Researcher: How does an antibody grip a largely helical surface where hydrophobic side chains lie among acids and bases, whose charges are costly to bury without partners? That is the problem posed by this thioredoxin domain-containing protein from Nitrospirota.

The target sequence is MPGIVEDVRDENYKEFTDAPASIVAYGLATCEPCKTYDPILEEIAAKFPDVKVGKAKMHIPGRCREIKKSHTFETYPTTHFFANGTLLLTREGVMEPAELAALISDHLIK

The starting antibody Fv is VH: QVQLQQSGADLVRPGASVKLSCTASGFTLADYAIHWVKQRPEQGLEWIGRIAIYIGNTKYAPKFQDKATLTADTSSNTAYLQLSSLTSEDTAVYYCGRSGQLDSWGQGTTLTVSS VL: DIVMTQSQKLMSTSVGDRVSITCKASQIISSLLAWYQQKPGQSPKPLIYLASSRLTGVPDRFTGSGSGTDFTLTINNVQSDDLADYFCLQLFQFPRTFGAGTKLELK

Modelled complex:
């Protein structure tokens, strides 16, 4: 469904990030700020239907093994912004909806 | 805390060039896009362009493609708008703003182009 | 370029009234619209982002609504401090484009 937060894992990571515009939020089950971020990601996905919005659950065994080889994070949540497979931007922590919308508008839409 | 301080009013002759400055405090300029906007009383607000140093990218409105040049100096935390081949049509107030939502605006710089 | 039309250039009102300022986009822009307030001699002040979300510190008597092409800024219980120019801005595509503005004044 357009406008939803998708589950991102090893099996779909390349296809997901190869899209013209995508963001991936990385999180853990024990990360309380990640719970705060979830409804913000849902709002952004709904308001930007042409941007793929995904969440990678880094705590689930075997799900993000290859992703972990490519990326190490000291802070959760962390958000990556991709255009056509190119990582443009990394932001640590929970972003308020206005800031996340601004970054998407500035860099990920035409 | 978050502030954009613009250079003072300027009076210049037609045909000259001018470089307006916008200095950020309370945030690192390299982490945000900086937008520039022109305002004239009868013409309203016109978006000139934006510079995003962190991705090496600058965009201009087509109307300003041959008029404006956006640059930045990360060591002084300052963005610049250069306007070339000035005419009376360039007389305006110029604003810089942070990010695409323009959540923080400078105070404006009045530019007067007069012979 | 996307044209943003504010058909009401001037609106007269009284303190306590409810006022609706409209903005129409020349194409669908989803909810990628912001509203700004500007008083004489001042820089614009942001009010609304993503068509309906208030920025921190903006009184809740300001509400934004709409999506697609038709957008409205509603001011409930107008105060004398609300007398200003109001502009919409689309953030759907480059170049960014503003509406021409709506001036709100007292009757």
């Amino acid at each position: 469904m357009p406008g939803i937060v998708e589950d991102v894992r090893d099996e779909n990571y390349k296809e997901f990030t190869d899209a013209p515009a995508s963001i991936v939020a990385y999180g853990l089950a024990t990360c309380e700020p990640c719970k705060t971020y979830d409804p913000i990601l849902e709002e952004i996905a709904a308001k930007f239907p042409d941007v793929k919005v995904g969440k990678a659950k880094m705590h689930i065994p075997g799900r993000c093994r290859e992703i972990k080889k490519s990326h190490t994070f000291e802070t959760y949540p962390t958000t990556h912004f991709f255009a056509n497979g190119t990582l443009l931007l990394t932001r640590e922590g929970v972003m308020e909806p206005a800031e996340l919308a601004a970054l998407i508008s500035d860099h990920l839409i035409k | 805390q978050v502030q954009l301080q613009q250079s003072g009013a300027d009076l210049v002759r037609p045909g000259a060039s001018v470089k307006l400055s916008c200095t950020a405090s309370g945030f690192t300029l390299a982490d945000y896009a900086i937008h520039w906007v022109k305002q004239r009383p009868e013409q309203g607000l016109e978006w000139i362009g934006r510079i995003a140093i962190y991705i090496g990218n600058t965009k201009y409105a087509p109307k300003f493609q041959d008029k404006a040049t956006l640059t930045a100096d990360t060591s002084s935390n300052t963005a610049y708008l250069q306007l070339s081949s000035l005419t009376s049509e360039d007389t305006a107030v110029y604003y810089c703003g942070r990010s695409g939502q323009l959540d923080s605006w400078g105070q404006g710089t009045t530019l007067t182009v007069s012979s | 370029d996307i044209v943003m039309t504010q058909s009401q250039k001037l609106m007269s009102t009284s303190v306590g009234d409810r006022v609706s300022i409209t903005c129409k986009a020349s194409q669908i822009i989803s909810s990628l619209l912001a509203w700004y307030q500007q008083k004489p001699g001042q820089s614009p002040k942001p009010l609304i982002y993503l068509a309906s979300s208030r920025l921190t510190g903006v009184p809740d008597r300001f509400t934004g609504s709409g999506s697609g092409t038709d957008f409205t800024l509603t001011i409930n219980n107008v105060q004398s401090d609300d007398l200003a120019d109001y502009f919409c801005l689309q953030l759907f595509q480059f170049p960014r484009t503003f509406g021409a503005g709506t001036k709100l004044e007292l009757k």

Modeller: Both the structures and the verdicts on whether binding rises, falls or holds are computed, not measured. Numbering is sequential along each chain, rather than by an antibody scheme. Binder residues are marked heavy or light, and all others are the target's. Each design is compared with the template, the best design so far.

Researcher: Is binding lower or higher after heavy D31E and Y54F with light L32D and L50A?

Modeller: Much lower, by prediction. In the template, heavy Asp31 hydrogen-bonds through its backbone to target Arg91, heavy Tyr54 hydrogen-bonds to His107, and both light leucines lie against Phe48. The variant cannot be placed reliably, so the cost of removing a hydroxyl and hydrophobic cover is only an inference.

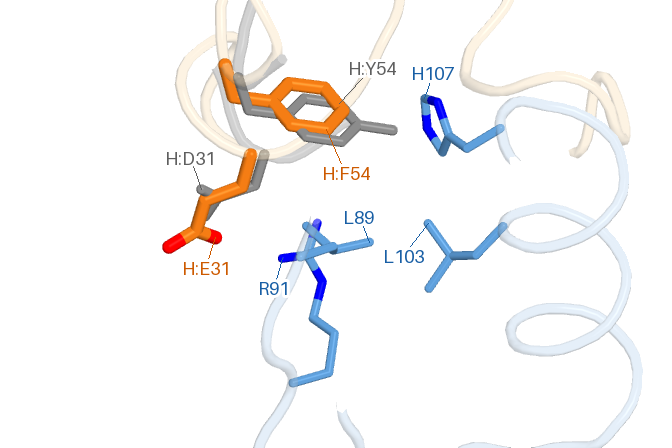
Heavy Y54F and D31E, overlaid on the template's pose near Leu89, Arg91 and His107, with old side chains gray, new ones orange and target residues blue. The close-ups each come from a single predicted structure, whose polar contacts are dashed; the text follows the consensus of the predictions, so the two can differ.

Researcher: Evaluate light Y49I with F94L: better binder, worse binder, or equivalent?

Modeller: A far worse predicted binder. Light Tyr49, a framework residue, rests on target Pro97 and Ala98, and light Phe94 on Asp106. Smaller aliphatic groups may cover these surfaces poorly, but there is no dependable structure to confirm it.

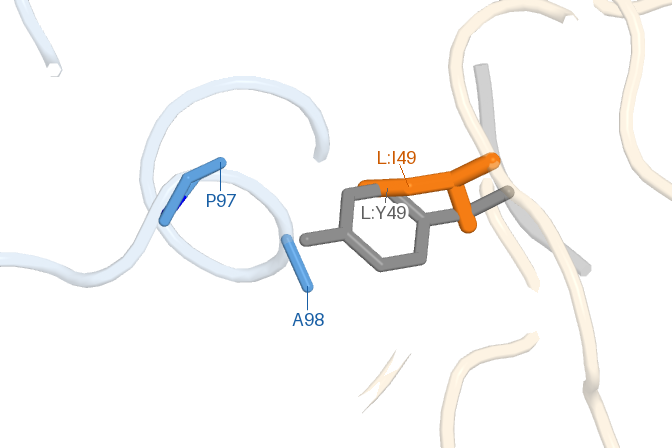
Light Y49I beside target Pro97 and Ala98.

Researcher: What happens to binding with heavy Q101F and light F94W?

Modeller: It is predicted to go up, and this becomes the template. In CDR-H3, heavy Gln101 meets only target Ala102, whereas phenylalanine spans Ala101, Ala102 and Ser105. Those small helix residues plausibly leave room for a flat ring. Light Trp94 keeps the Asp106 contact. Elsewhere, light Tyr49 gains a hydrogen bond to the Ala98 backbone and light Arg96 loses its salt bridge to Asp106.

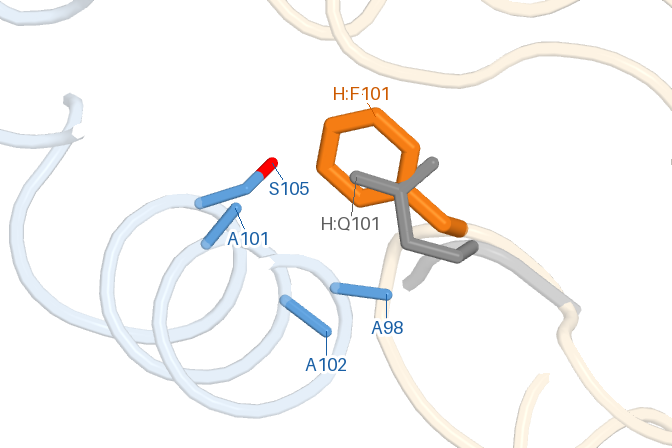
Heavy Q101F beside target Ala101, Ala102 and Ser105.

Researcher: Is binding lower or higher after heavy A33V with light L50Y, S53D and L55R?

Modeller: Lower in the model. Light Tyr50 keeps target Lys47 but gives up the leucine's contacts with Phe48 and Ala101. Light Asp53 pairs with Lys47, yet replaces a hydrogen bond to Glu43 with a like charge beside it, and light Ser52 loses Lys47. Heavy Val33 and light Arg55 alter little. Lost packing and repulsion may outweigh the new salt bridge.

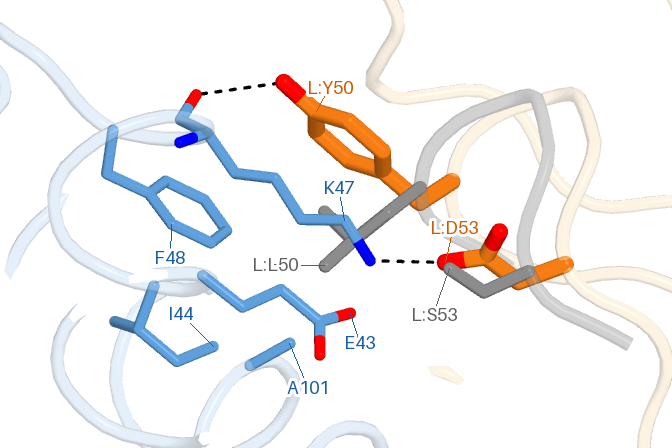
Light L50Y and S53D near target Glu43, Lys47, Phe48 and Ala101.

Researcher: How do heavy R50Y and F101W with light Y49R and S53Q rate: better, worse or equivalent?

Modeller: Far worse, as computed, with no trustworthy bound arrangement. The substitutions put at risk heavy Arg50's bond to the target Asp106 backbone, heavy Phe101's fit on the helix, light Tyr49's cover of Pro97 and Ala98, and light Ser53's bond to Glu43. The blame cannot be apportioned.

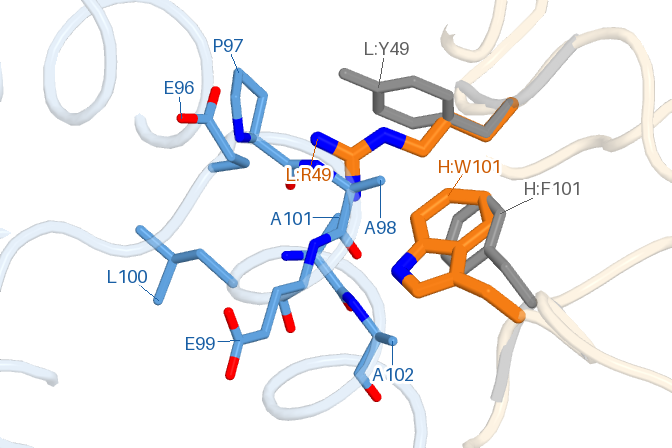
Heavy F101W and light Y49R, overlaid on the template's pose near target Pro97, Ala98, Ala101 and Ala102.

Researcher: What happens in the light L91A and W94F variant?

Modeller: Predicted binding stays put, and so does the template. Light residue 91 bonds to target Ser105 through its backbone, which alanine preserves, and either ring at light 94 meets Asp106. This hints that heavy Phe101 supplies the earlier gain.

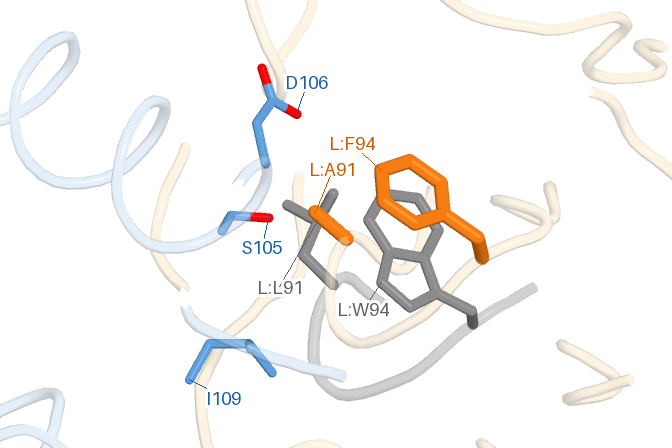
Light W94F and L91A near target Ser105 and Asp106.

Researcher: Is binding lower or higher after light R96F?

Modeller: Predicted to be much lower. Light Arg96, in CDR-L3, hydrogen-bonds to both the backbone and side chain of target Ser105. Phenylalanine can donate neither bond and only grazes the serine, so this spot appears to need a polar partner.

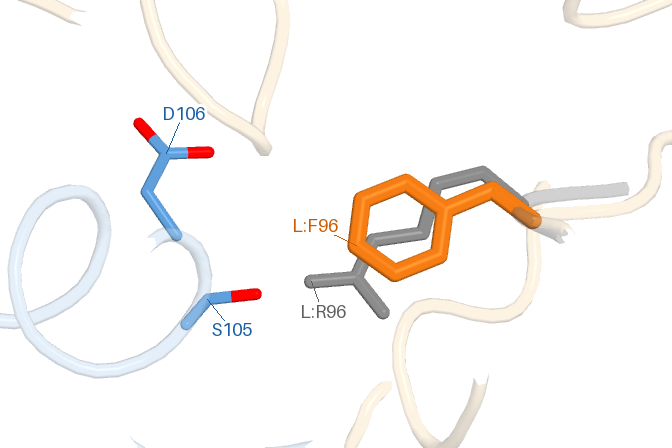
Light R96F beside target Ser105 and Asp106.

Researcher: Evaluate heavy Y32R: better, worse or equivalent?

Modeller: A far better predicted binder, and the new template. In CDR-H1, the tyrosine scarcely reaches target Glu99, while arginine lies against it and forms a salt bridge, a natural match for an acid. The gain may also reflect nearby adjustments: heavy Ser99 bonds to Glu99, and heavy Tyr54 shifts its packing from His107 to Arg91 and Leu103. Light Tyr49 and Arg96 lose their bonds to the target backbone.

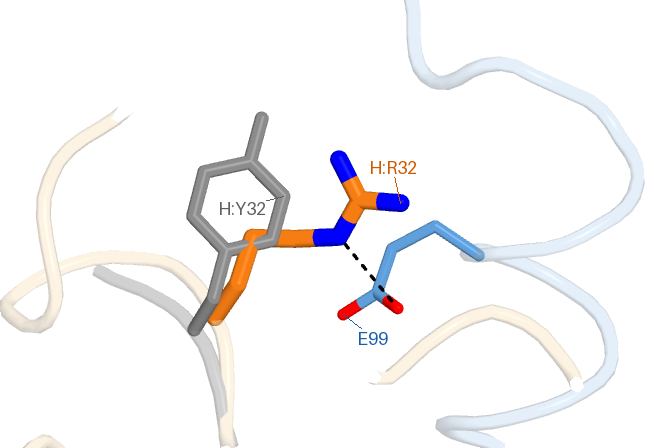
Heavy Y32R beside target Glu99, with the earlier binder overlaid on the new pose.

Researcher: What happens to binding with heavy A30S?

Modeller: It is expected to fall sharply. Heavy Ala30 has no consistent contact, and serine merely brushes target Arg91. However, heavy Arg32 loses Glu99 and heavy Tyr54 leaves Arg91, even as heavy His35 and Arg50 gain bonds to Asp106. The serine's own contacts don't explain the drop; it may disturb the loop.

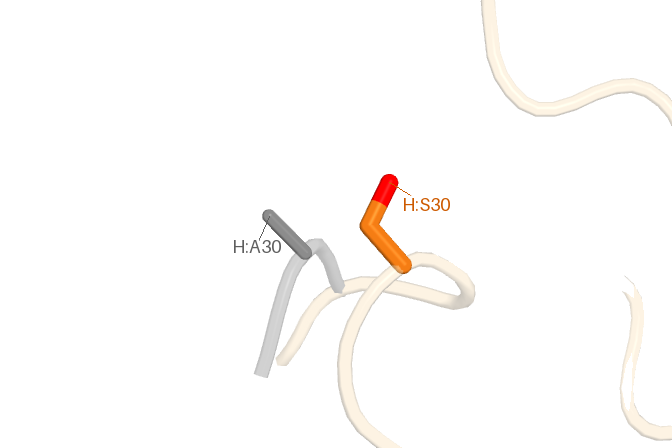
Heavy A30S, with no target residue near enough to draw.

Researcher: Is binding lower or higher after light Y49F and S52Y?

Modeller: Much lower, by prediction. Light Phe49 still covers target Pro97 and Ala98, but light Tyr52 forfeits the serine's hydrogen bond to Lys47. Heavy Ser99 also loses Glu99, and heavy Tyr54 trades Arg91 and Leu103 for His107. Bulk at light 52 is a plausible cause, though not an isolated one.

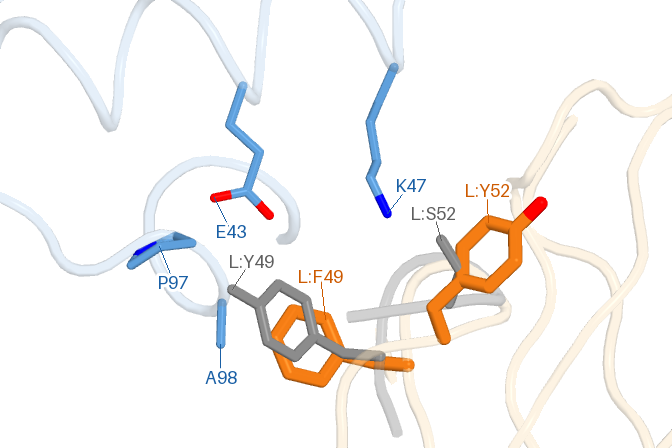
Light Y49F and S52Y near target Lys47, Pro97 and Ala98.

Researcher: Do heavy Y54R and light F92L make a better, worse or equivalent binder?

Modeller: A worse one in the model. Heavy Arg54 keeps target Leu89 but loses Leu103 and Arg91, perhaps because a cation suits neither. Light Leu92 hardly reaches Ile109, where the phenylalanine rests. The binder shifts, and the salt bridges from heavy Arg32 to Glu99 and heavy Arg50 to Asp106 disappear.

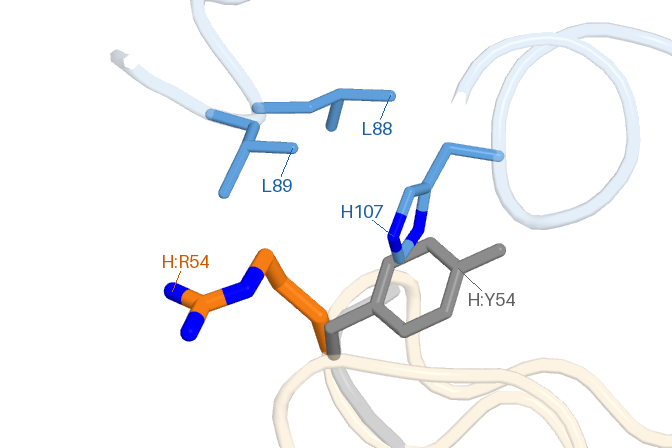
Heavy Y54R near target Leu88, Leu89 and His107, with the earlier binder overlaid on the new pose.

Researcher: What happens with heavy D31K plus light L32I, L91A and F92Y?

Modeller: Predicted binding goes up, and all four enter the template. Heavy Lys31 keeps the backbone bond to target Arg91 and adds packing. Light Tyr92 leaves Ile109 to hydrogen-bond with Asp50, presumably through its hydroxyl. Light Ile32 retains Phe48 but not Ser105, and light Ala91 keeps its backbone bond. As the binder shifts, heavy His35 and Arg50 gain hydrogen bonds to Asp106, while heavy Arg32 and Arg50 lose their salt bridges, which therefore seem dispensable here. No single substitution can take the credit.

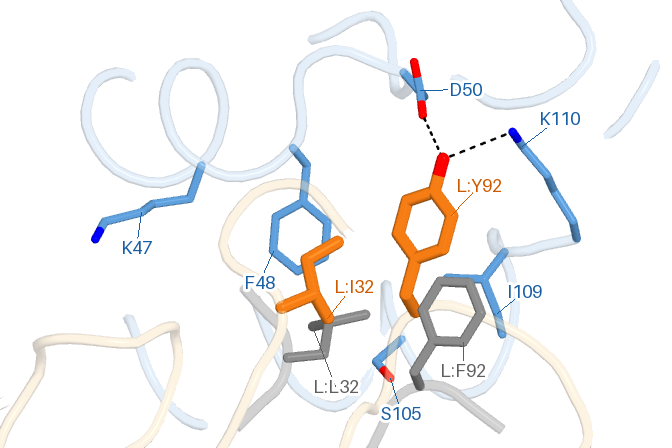
Light L32I and F92Y near target Phe48, Asp50, Ser105 and Ile109.

Researcher: Is binding lower or higher after heavy F101Q with light I32L, Y92F and W94F?

Modeller: Far lower, as computed. These restore starting residues. Heavy Gln101 only skims target Ala101, where the ring covers Phe48, Ala101, Ala102 and Ser105. Light Phe92 exchanges the Asp50 bond for Ile109, light Phe94 loses Lys110, and light Leu32 keeps Phe48. The missing ring and hydroxyl are reasonable suspects.

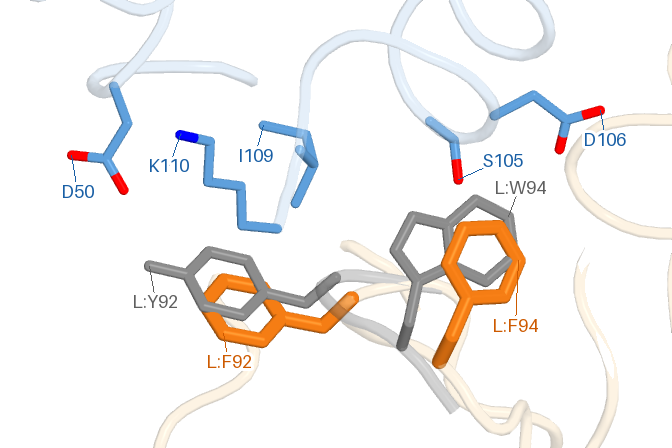
Light W94F and Y92F near target Asp50, Asp106, Ile109 and Lys110.

Researcher: Evaluate light S30A: better, worse or equivalent?

Modeller: Equivalent by prediction, so the template keeps serine. Either small residue in CDR-L1 sits against target Pro49, suggesting that the hydroxyl adds little.

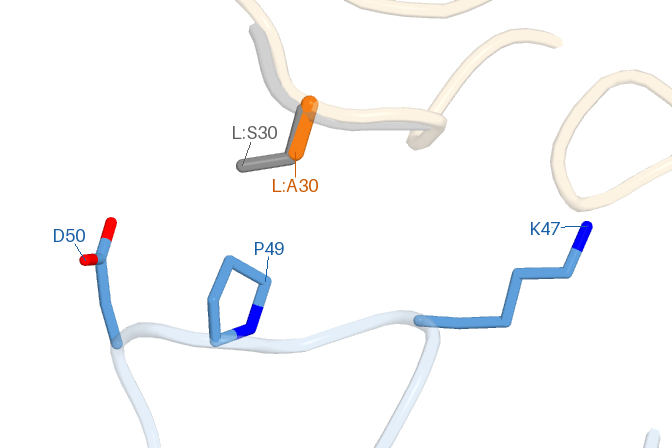
Light S30A beside target Pro49.

Researcher: What happens with light W94F alone?

Modeller: Binding is expected to hold steady, and tryptophan stays. Phenylalanine preserves packing against target Asp106 and the bond between backbones at Lys110. Packing against Lys110 goes, as does heavy Phe101's contact with Phe48, apparently at little cost.

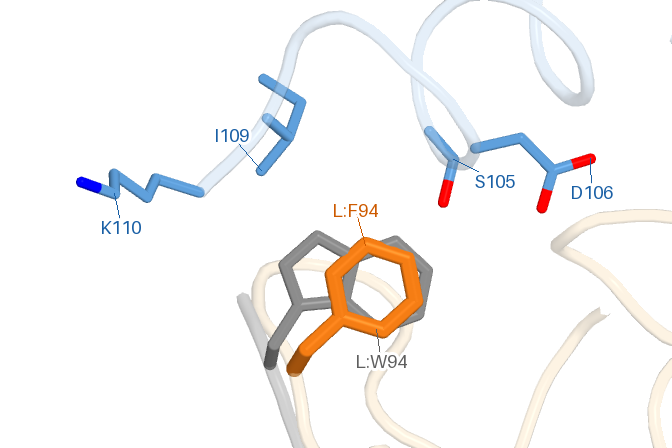
Light W94F near target Asp106 and Lys110.

Researcher: Is binding lower or higher after heavy Y54E, S99P and F101H with light Y92G?

Modeller: Much lower in the model. Heavy His101 retains only target Ala102, light Gly92 loses Asp50, and heavy Glu54 abandons His107. Heavy Pro99 adds packing on Ala102 and Asp106, and salt bridges form from heavy Glu54 to Arg91 and heavy Arg32 to Glu99. These gains seem unable to replace what the aromatic side chains provide.

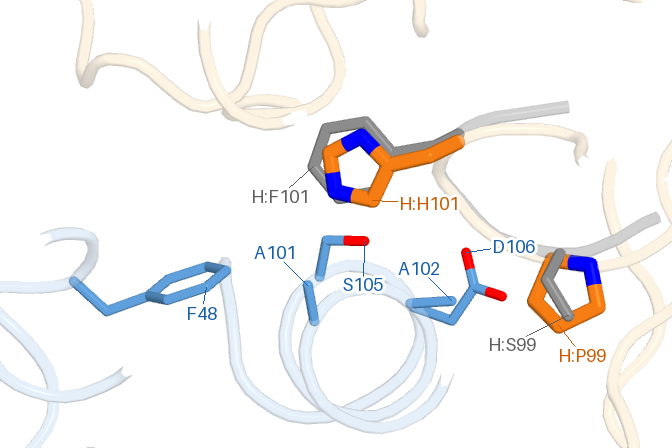
Heavy F101H and S99P near target Phe48, Ala101, Ala102, Ser105 and Asp106.

Researcher: Evaluate heavy A52T with I55L: better, worse or equivalent?

Modeller: A worse predicted binder. In CDR-H2, heavy Thr52 meets target His107 more fully than alanine does, and heavy Leu55 keeps the isoleucine's contact there. Heavy Phe101 loses Phe48, but that is tolerated with light W94F, so the contacts leave this result unexplained.

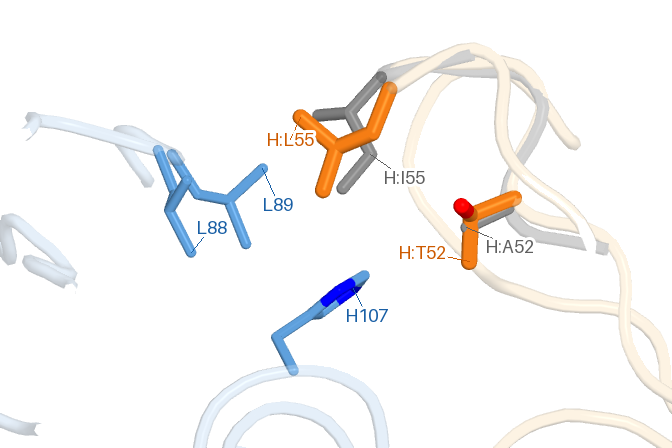
Heavy I55L and A52T near target Leu88, Leu89 and His107.

Researcher: What happens to binding in the light Y92D variant?

Modeller: It is predicted to go down. Aspartate loses the hydrogen bond to target Asp50 and only brushes Ile109; it is probably too short, and its charge is unsuited to another acid. Heavy Phe101 also loses Phe48, and light Ser30 loses Pro49.

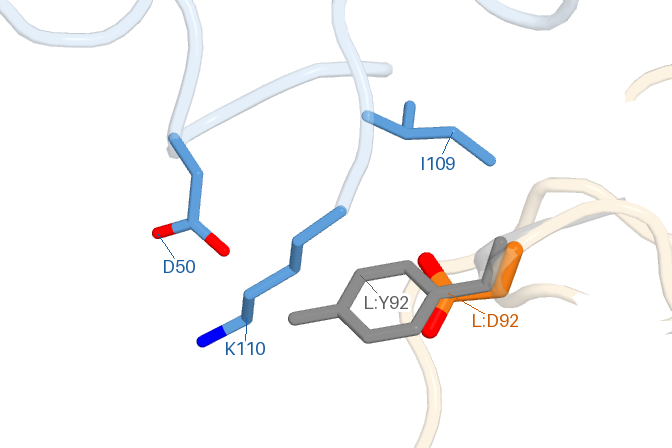
Light Y92D near target Asp50, Ile109 and Lys110.

Researcher: Which design is best overall?

Modeller: The template carrying heavy D31K, Y32R and Q101F with light L32I, L91A, F92Y and F94W. Its interface is confidently modelled, and its predicted binding is far better than the starting design's.

Its sequence is VH: QVQLQQSGADLVRPGASVKLSCTASGFTLAKRAIHWVKQRPEQGLEWIGRIAIYIGNTKYAPKFQDKATLTADTSSNTAYLQLSSLTSEDTAVYYCGRSGFLDSWGQGTTLTVSS VL: DIVMTQSQKLMSTSVGDRVSITCKASQIISSILAWYQQKPGQSPKPLIYLASSRLTGVPDRFTGSGSGTDFTLTINNVQSDDLADYFCLQAYQWPRTFGAGTKLELK

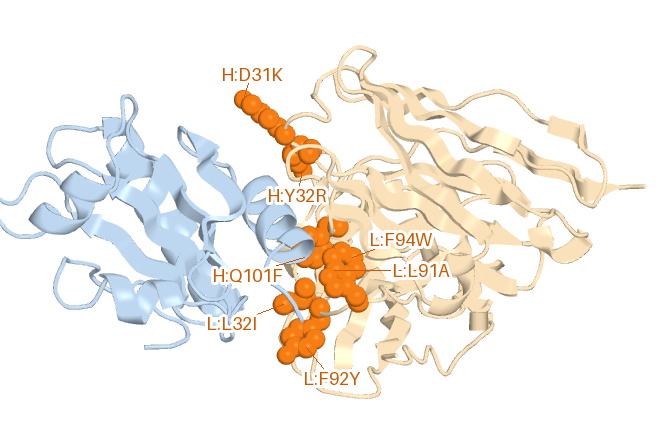
The whole final complex, with the target pale blue, the binder pale orange and side chains that differ from the start as orange spheres.

Researcher: What does this target want from a binder?

Modeller: The predictions favor polar partners along the helix that carries target Glu99, Ser105 and Asp106. The clearest cases are arginine at heavy 32, facing Glu99, and arginine at light 96, bonding to Ser105. Heavy His35, Arg50 and the Gly100 backbone supply hydrogen bonds to Asp106. Off the helix, tyrosine at light 92 reaches Asp50.

They also favor hydrophobic cover, although that evidence comes from combined substitutions: heavy Phe101 over target Ala101 and Ala102, light Tyr49 over Pro97 and Ala98, light Ile32 and Leu50 against Phe48, and heavy Tyr54 on Leu89 and His107. Small residues are worth keeping too, namely heavy Ala30 and probably light Ser52 beside Lys47. Light 30 accepts serine or alanine, and light 94 tryptophan or phenylalanine.

The predictions disfavor serine at heavy 30, phenylalanine at light 96, acids facing target Asp50 or Glu43, and giving up broad packing in exchange for a salt bridge.